The target is the beta subunit of benzene 1,2-dioxygenase from Pseudomonadota.

Target sequence: MTDPRDVVAHEAALLDEKRFDEWLALFAEDGHYWVPLLGAAQADPFSHNSLAYEDRLLLQLRVDRLKNPRAHSQHPASHSQHVLQPSRVEHEDADEVRLRTPFLYVEARGEDQVLLSGTARHRLVRTAEGWRIREKRIDLLNAARALPAIQLFI

Starting minibinder, 66 residues: MSNIYERYRALLIELGETNPDLTPEVEEAFRELEAAANALQKGNYEEYERILRRVRRKIRELFRRR

Backbone model:
């Protein structure tokens, strides 16, 4: 996968197909998944709480839980659908590209659906194995409001 | 609580409580985590990341051995 914008589209497909091990492999060793509580207004994950701020270890633990059918035996499985606008390059140099991708995200469980919208920002770093996610940041449109519980990954 | 420091702290507490024979290694990881927190408080993000990478490796190893 040589076009960094194709990585973003591929990531969304992996998540919607529940290919979580492949999804996690897209992250760099020091990669992070970040959903700031204040959305785009939040400058860093250290000065304010986040809805999610997880590195590879924490993401692996969450993936392990999602793959364990006994953890969800009393609840219907959740399903997701990402709908992305084309990614645009915000910055690029020899080692890194930063992409901006507007999105709609649906998570369904049983008869319920939750619709979220916002902007995904990916920092992708070039490695010998291809592009890897150094940071995936999700700026939710209605950040800082009460949000429904999300079981999967946006 | 999405703070990586607090999440790692919780993991180390769990490891120590459920695996008493790992207590010396868990205590060492706590000390390293405190050093990472100090680096972060001073804005030394390079050192924070370096220390955190070591702590992450130690926690992963401890989970494998439990």
């Amino acid at each position: 996968m040589t076009d960094p914008r194709d990585v973003v589209a591929h990531e969304a497909a992996l998540l919607d197909e529940k290919r979580f091990d492949e999804w996690l492999a897209l992250f760099a060793e020091d990669g992070h998944y970040w959903v700031p509580l204040l959305g785009a207004a939040q400058a860093d994950p250290f000065s304010h709480n986040s809805l999610a701020y997880e590195d590879r270890l924490l993401l692996q633990l969450r993936v392990d839980r999602l793959k364990n059918p006994r953890a969800h035996s009393q609840h219907p499985a959740s399903h997701s659908q990402h709908v992305l606008q084309p990614s645009r390059v915000e910055h690029e140099d020899a080692d890194e590209v930063r992409l901006r991708t507007p999105f709609l995200y649906v998570e369904a469980r049983g008869e319920d659906q939750v619709l979220l919208s916002g902007t995904a920002r990916h920092r992708l770093v070039r490695t010998a194995e291809g592009w890897r996610i150094r940071e995936k940041r999700i700026d939710l449109l209605n950040a800082a409001r009460a949000l429904p519980a999300i079981q999967l990954f946006i | 609580m999405s703070n990586i420091y607090e999440r790692y702290r919780a993991l180390l507490i769990e490891l120590g409580e459920t695996n008493p024979d790992l207590t010396p290694e868990v205590e060492e990881a706590f000390r390293e985590l405190e050093a990472a927190a100090n680096a972060l408080q001073k804005g030394n993000y390079e050192e924070y990341e370096r220390i955190l990478r070591r702590v992450r490796r130690k926690i992963r190893e401890l989970f494998r051995r439990r």

The target site combines a helical leucine patch (L57, L58, L61), a strand carrying Y53 and E54, and loops bearing F46, S50 and the acidic E29, D30 and D55. All structures and binding outcomes here are computed, not measured. Each variant is made from the baseline, the best design so far.

## Variant 1

Q: Binder Y8, in helix 1, hydrogen-bonds to target D55 and touches L57 and L58; binder Y45, in helix 3, meets target F46. Is Y to S at position 8 with Y to R at 45 predicted to bind more tightly or loosely?

A: More loosely. No reliable pose emerges, but losing two aromatic rings may cost packing.

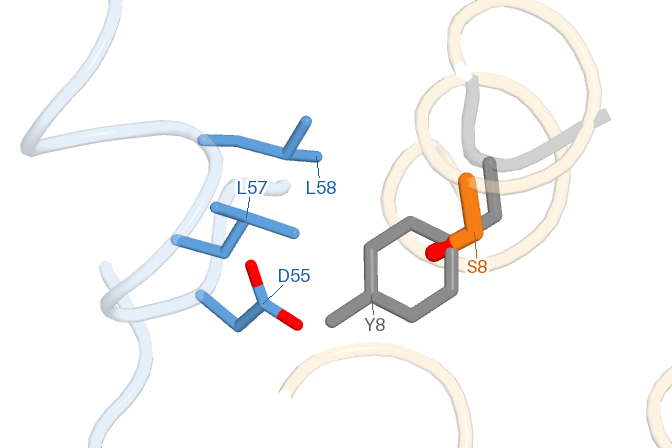
Y to S at position 8 is overlaid near target D55, L57 and L58, with the old side chain gray, the new orange and target residues blue. The close-ups each come from a single predicted structure, whose polar contacts are dashed; the text follows the consensus of the predictions, so the two can differ.

## Variant 2

Q: Binder I4, in helix 1, touches target Y53 and D55; binder R56, in helix 3, salt-bridges to target D55 and touches L57. With I to W at position 4 and R to N at 56, which has higher predicted affinity, variant or baseline?

A: The baseline. The variant's placement is uncertain; tryptophan may be too bulky, and asparagine cannot form a salt bridge.

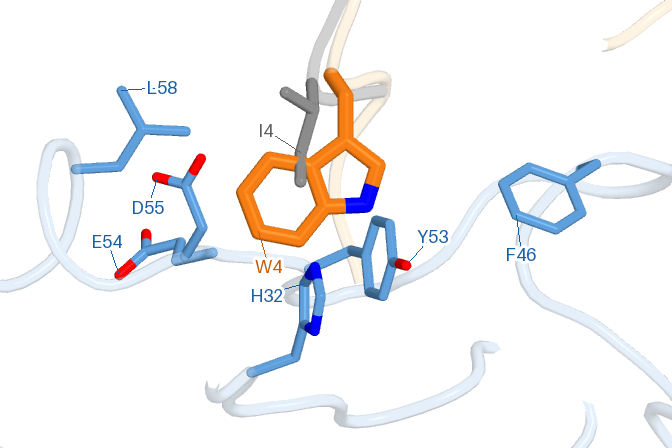
I to W at position 4 is overlaid near target Y53 and D55.

## Variant 3

Q: Binder S2, in the opening loop, lies against target A52 and Y53. Is S to E at position 2, with Y to M at 45 beside target F46, favourable for modelled binding?

A: No, unfavourable. Without a dependable pose, contacts cannot explain why.

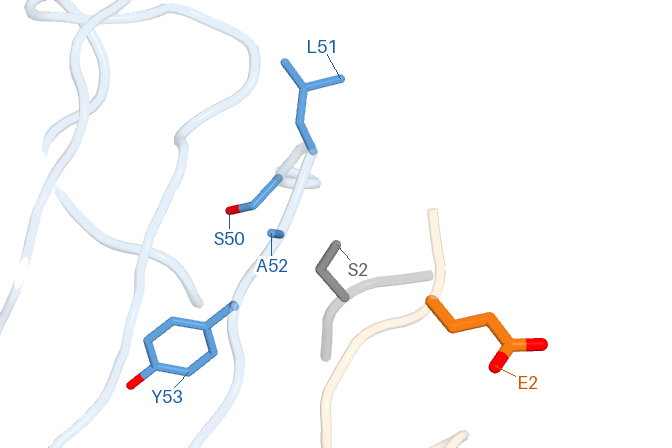
S to E at position 2 appears beside target S50, A52 and Y53.

## Variant 4

Q: Binder R7, in helix 1, pairs with target E54 and touches L58. Does R to Q at position 7, with S to M at 2 and R to M at 56, gain or lose predicted affinity?

A: It loses affinity. The pose is unresolved, though removing two positive charges facing target acids is a plausible cause.

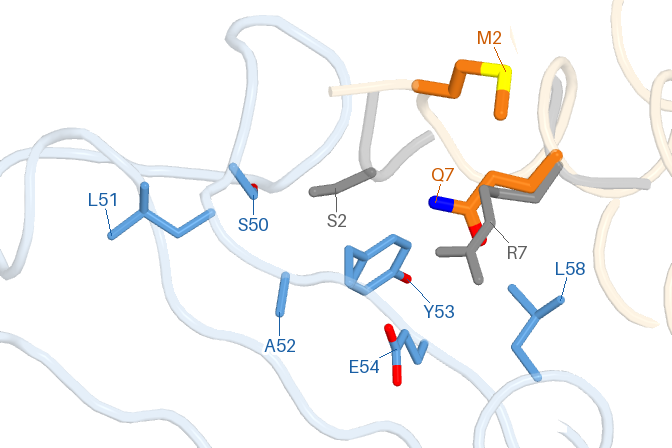
R to Q at position 7 and S to M at 2 are overlaid near target Y53, E54 and L58.

## Variant 5

Q: Binder L11, in helix 1, rests on target L61. Is L to F at position 11, with S to Y at 2 beside the target strand, a predicted upgrade?

A: No, a downgrade, with no trustworthy pose. Either ring might crowd its surroundings.

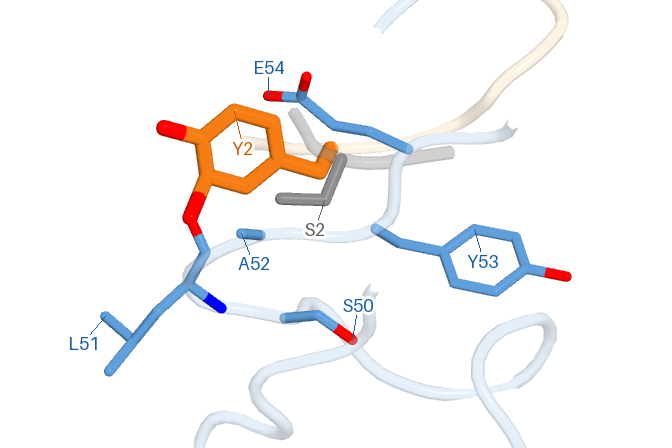
S to Y at position 2 appears near target S50, A52 and Y53.

## Variant 6

Q: Binder Y48, in helix 3, grazes target F46. Does Y to I at position 48, with L to I at 11 against target L61, tighten or loosen computed binding?

A: It tightens it, and this becomes the baseline. Binder I11 keeps target L61, I48 packs against target F46, and S2 gains a backbone hydrogen bond with target S50. The branched side chains may seat the binder better, though neither is tested alone.

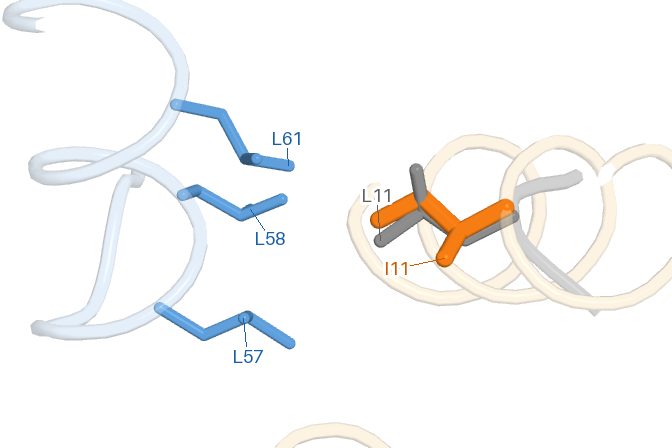
L to I at position 11 appears with target L57, L58 and L61.

## Variant 7

Q: Binder L22, in helix 2, has no steady target contact; L52, in helix 3, brushes target F46; binder R56 pairs with target D55. Compare L to F at position 22, L to R at 52 and R to M at 56 with the baseline: which is expected to bind more tightly?

A: The baseline, by far. The variant cannot be placed reliably. Phenylalanine might disturb the binder's own packing.

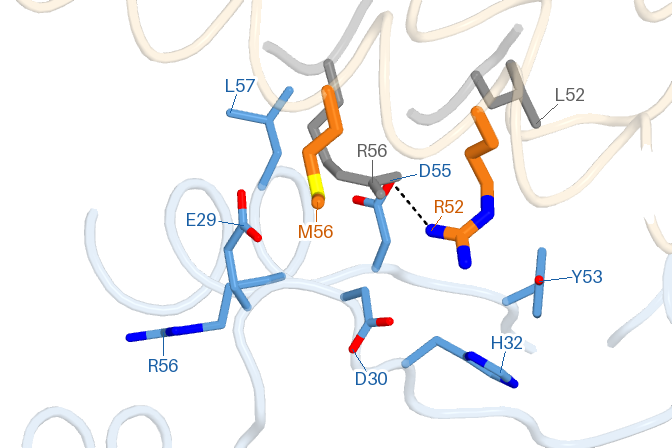
L to R at position 52 and R to M at 56 appear near target D55 and L57.

## Variant 8

Q: Binder G16 (helix 1) and N38 (helix 2) lack steady target contacts, while I48 meets target F46. Are G to K at position 16, N to R at 38 and I to Y at 48 together favourable for predicted binding?

A: Yes, and all three carry forward. Binder K16 and R38 make no lasting contact, and the restored Y48 only skims target F46. The contacts do not explain the gain; replacing glycine may steady the helix, or positive charge may suit the acidic site.

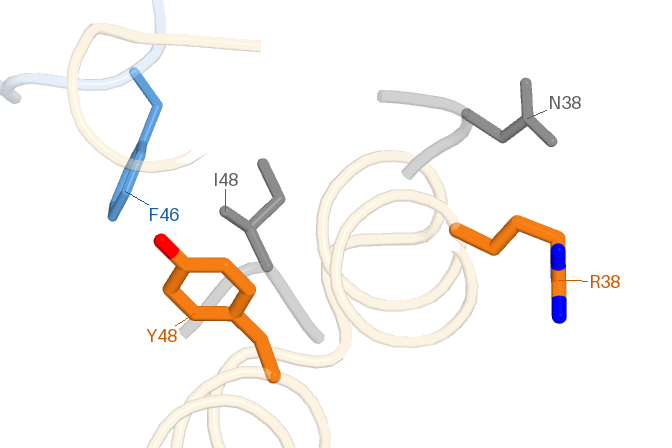
I to Y at position 48 and N to R at 38 are shown with target F46.

## Variant 9

Q: Binder R7 pairs with target E54, and I59, in helix 3, touches target L57. Does R to E at position 7, with I to V at 59, gain or lose computed affinity?

A: It loses a great deal. Binder E7 still touches target L58 but puts negative charge beside target E54, while V59 retains target L57. Repulsion replacing attraction is the likeliest cause, although the smaller valine may contribute.

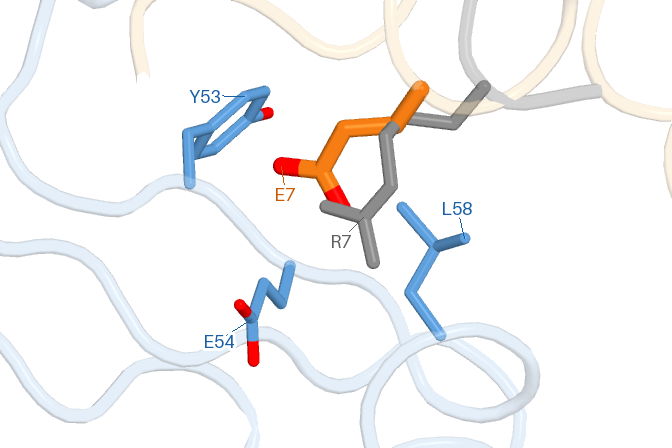
R to E at position 7 appears beside target E54 and L58.

## Variant 10

Q: Binder I4 and Y8 both contact target D55, and L40, in helix 2, leans on target F46. Do I to M at position 4, Y to F at 8 and L to Y at 40 upgrade modelled binding?

A: No, they are a large downgrade, and the pose is uncertain. Phenylalanine lacks the hydroxyl that bonds to target D55, which is one possible reason.

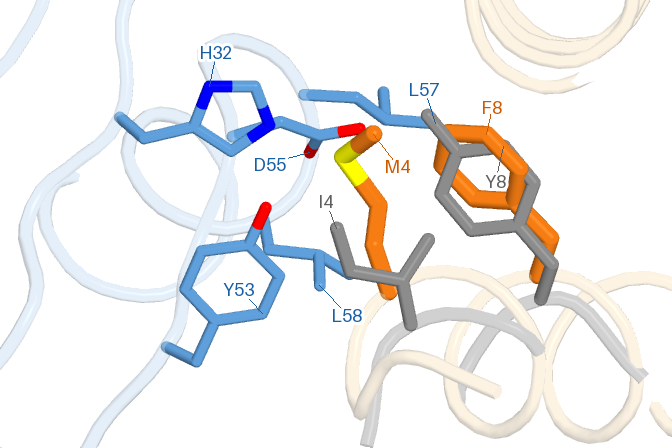
I to M at position 4 and Y to F at 8 are overlaid near target Y53, D55 and L57.

## Variant 11

Q: Binder L40 touches target F46, and binder R56 salt-bridges to target D55. With L to K at position 40 and R to Q at 56, is predicted binding tighter or looser?

A: Looser. Binder K40 hydrogen-bonds to the backbone of target F46 and Q56 to target D55, while binder Y8 loses its packing against that aspartate. The new bonds may not repay the lost salt bridge or the cost of placing lysine against a nonpolar ring.

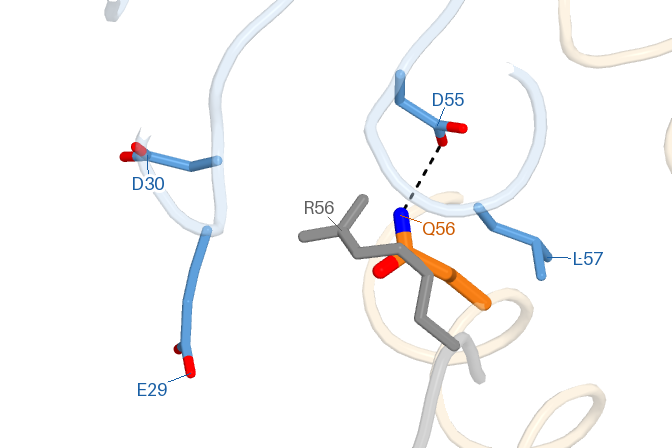
R to Q at position 56 appears with target D55 and L57.

## Variant 12

Q: Binder I4 sits against target Y53 and D55, and binder L52 just reaches that aspartate. Given I to A at position 4 and L to D at 52, does variant or baseline have stronger computed binding?

A: The baseline, by a wide margin. No convincing pose emerges; alanine may leave a gap, and aspartate may repel target D55.

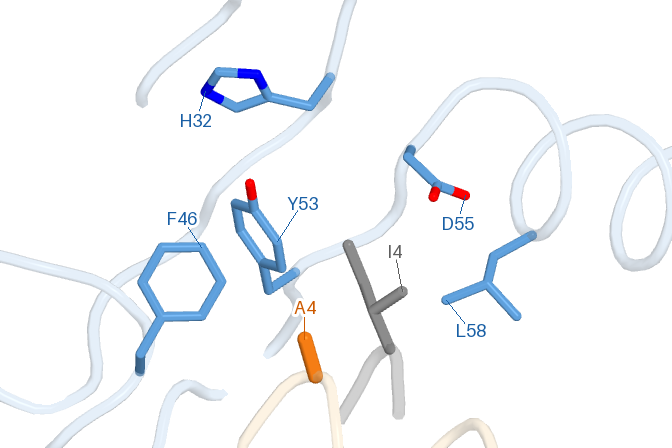
I to A at position 4 appears near target Y53 and D55.

## Variant 13

Q: Along binder helix 3, L52 grazes target D55, R56 pairs with it, and F63 touches target L61. Are L to R at position 52, R to M at 56 and F to L at 63 favourable for predicted binding?

A: Yes, strongly, giving a new baseline. Binder R52 takes over the salt bridge to target D55, M56 lies against target L57, and L63 lightly touches target L57 and L61. Dividing charge pairing and packing between two residues may suit this surface. Variant 7 shares the mutations at 52 and 56, so the accompanying mutations or the different baseline seem to matter.

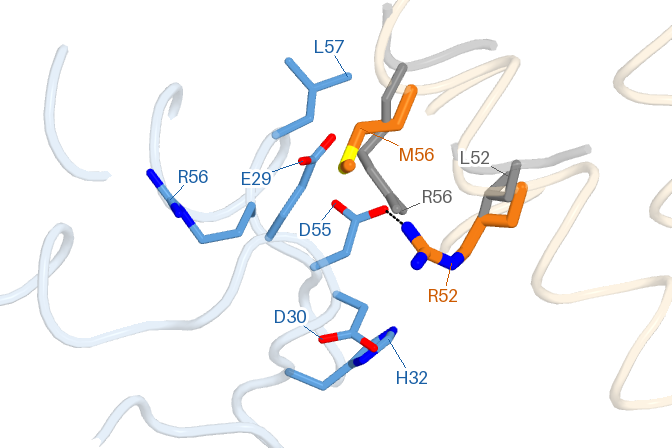
L to R at position 52 and R to M at 56 are shown with target D55 and L57.

## Variant 14

Q: Binder M1, at the chain's start, brushes target P45 and F46; R53, in helix 3, just reaches target D30. Does M to S at position 1, with R to L at 53, gain or lose expected affinity?

A: It gains affinity, and both mutations stay. Binder S1 has no steady contact, while L53 lies against target E29 and D30. Leucine may fit against the carbon portions of these acidic residues.

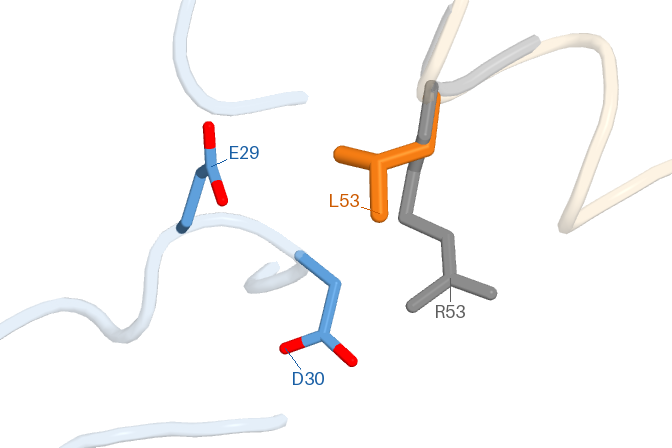
R to L at position 53 appears beside target E29 and D30.

## Variant 15

Q: Binder M56 contacts target D55, R56 and L57; binder L63 skims target L57 and L61. Is M to R at position 56, with L to V at 63, a predicted upgrade?

A: No, a steep downgrade. Binder R56 salt-bridges to target E29 and D55, but binder R57 loses its bridge to E29, L53 loses its packing, and V63 has no steady contact. The added arginine may compete with its neighbours.

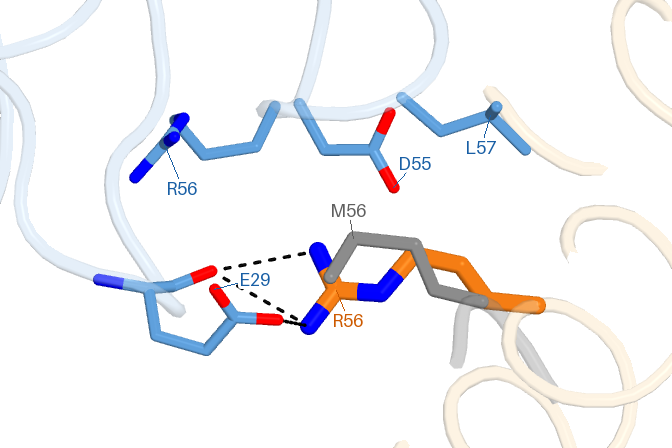
M to R at position 56 appears among target E29, D55, R56 and L57.

## Variant 16

Q: Binder S2 hydrogen-bonds to the backbone of target S50, and L53 touches target E29 and D30. With S to Y at position 2 and L to Y at 53, is modelled binding tighter or looser?

A: Much looser. Binder Y2 loses the hydrogen bond, binder Y53 keeps only target D30, and binder R60 approaches the like-charged target R56. The larger rings may unsettle the fit.

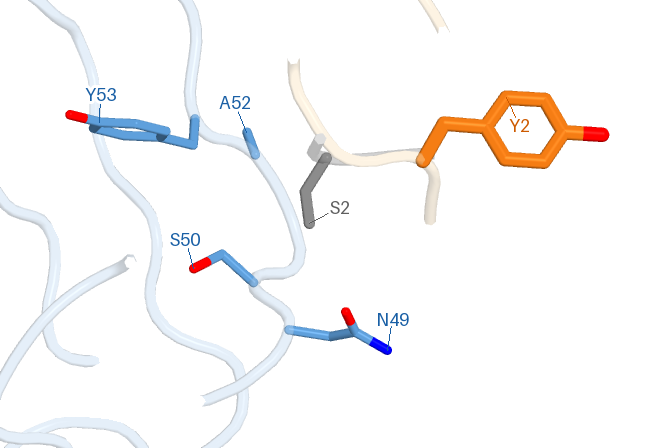
S to Y at position 2 appears near target N49, S50 and Y53.

## What the target wants

Variant 14 is the best overall, with a confidently modelled interface and far better predicted binding than the start. It carries the new residues S1, I11, K16, R38, R52, L53, M56 and L63.

Final sequence: SSNIYERYRAILIELKETNPDLTPEVEEAFRELEAAARALQKGNYEEYERIRLRVMRKIRELLRRR

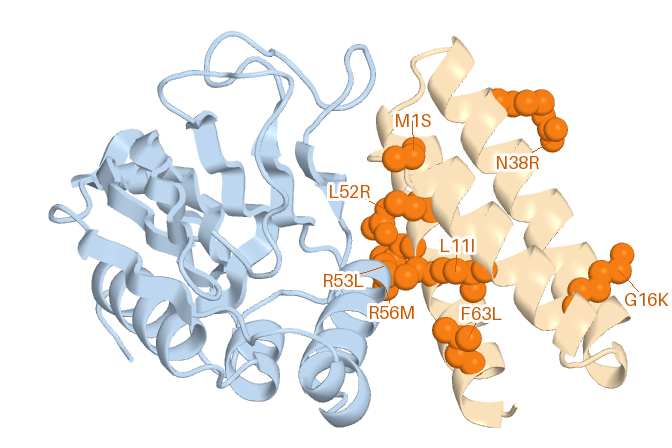
The whole complex shows the target in pale blue, the binder in pale orange and side chains changed from the start as orange spheres.

Because the mutations come in groups, preferences at single positions are inferences. The predictions favour nonpolar cover for the target's leucine patch, supplied by binder Y8, I11, M56 and I59, with Y8 also hydrogen-bonding to target D55. They favour a medium-sized branched residue at binder position 4 against target Y53, a small serine at 2 beside target S50, and binder L40, Y45 and Y48 around target F46.

For the target's acids, they favour well-placed binder arginines: R7 with target E54, R52 with target D55, and R57 and R60 with target E29. In this arrangement, binder positions 53 and 56 do best as leucine and methionine. The predictions argue against acidic residues at binder positions 7 and 52, bulky ones at 2, replacing I4 or Y8, and adding a salt bridge at the expense of neighbouring contacts.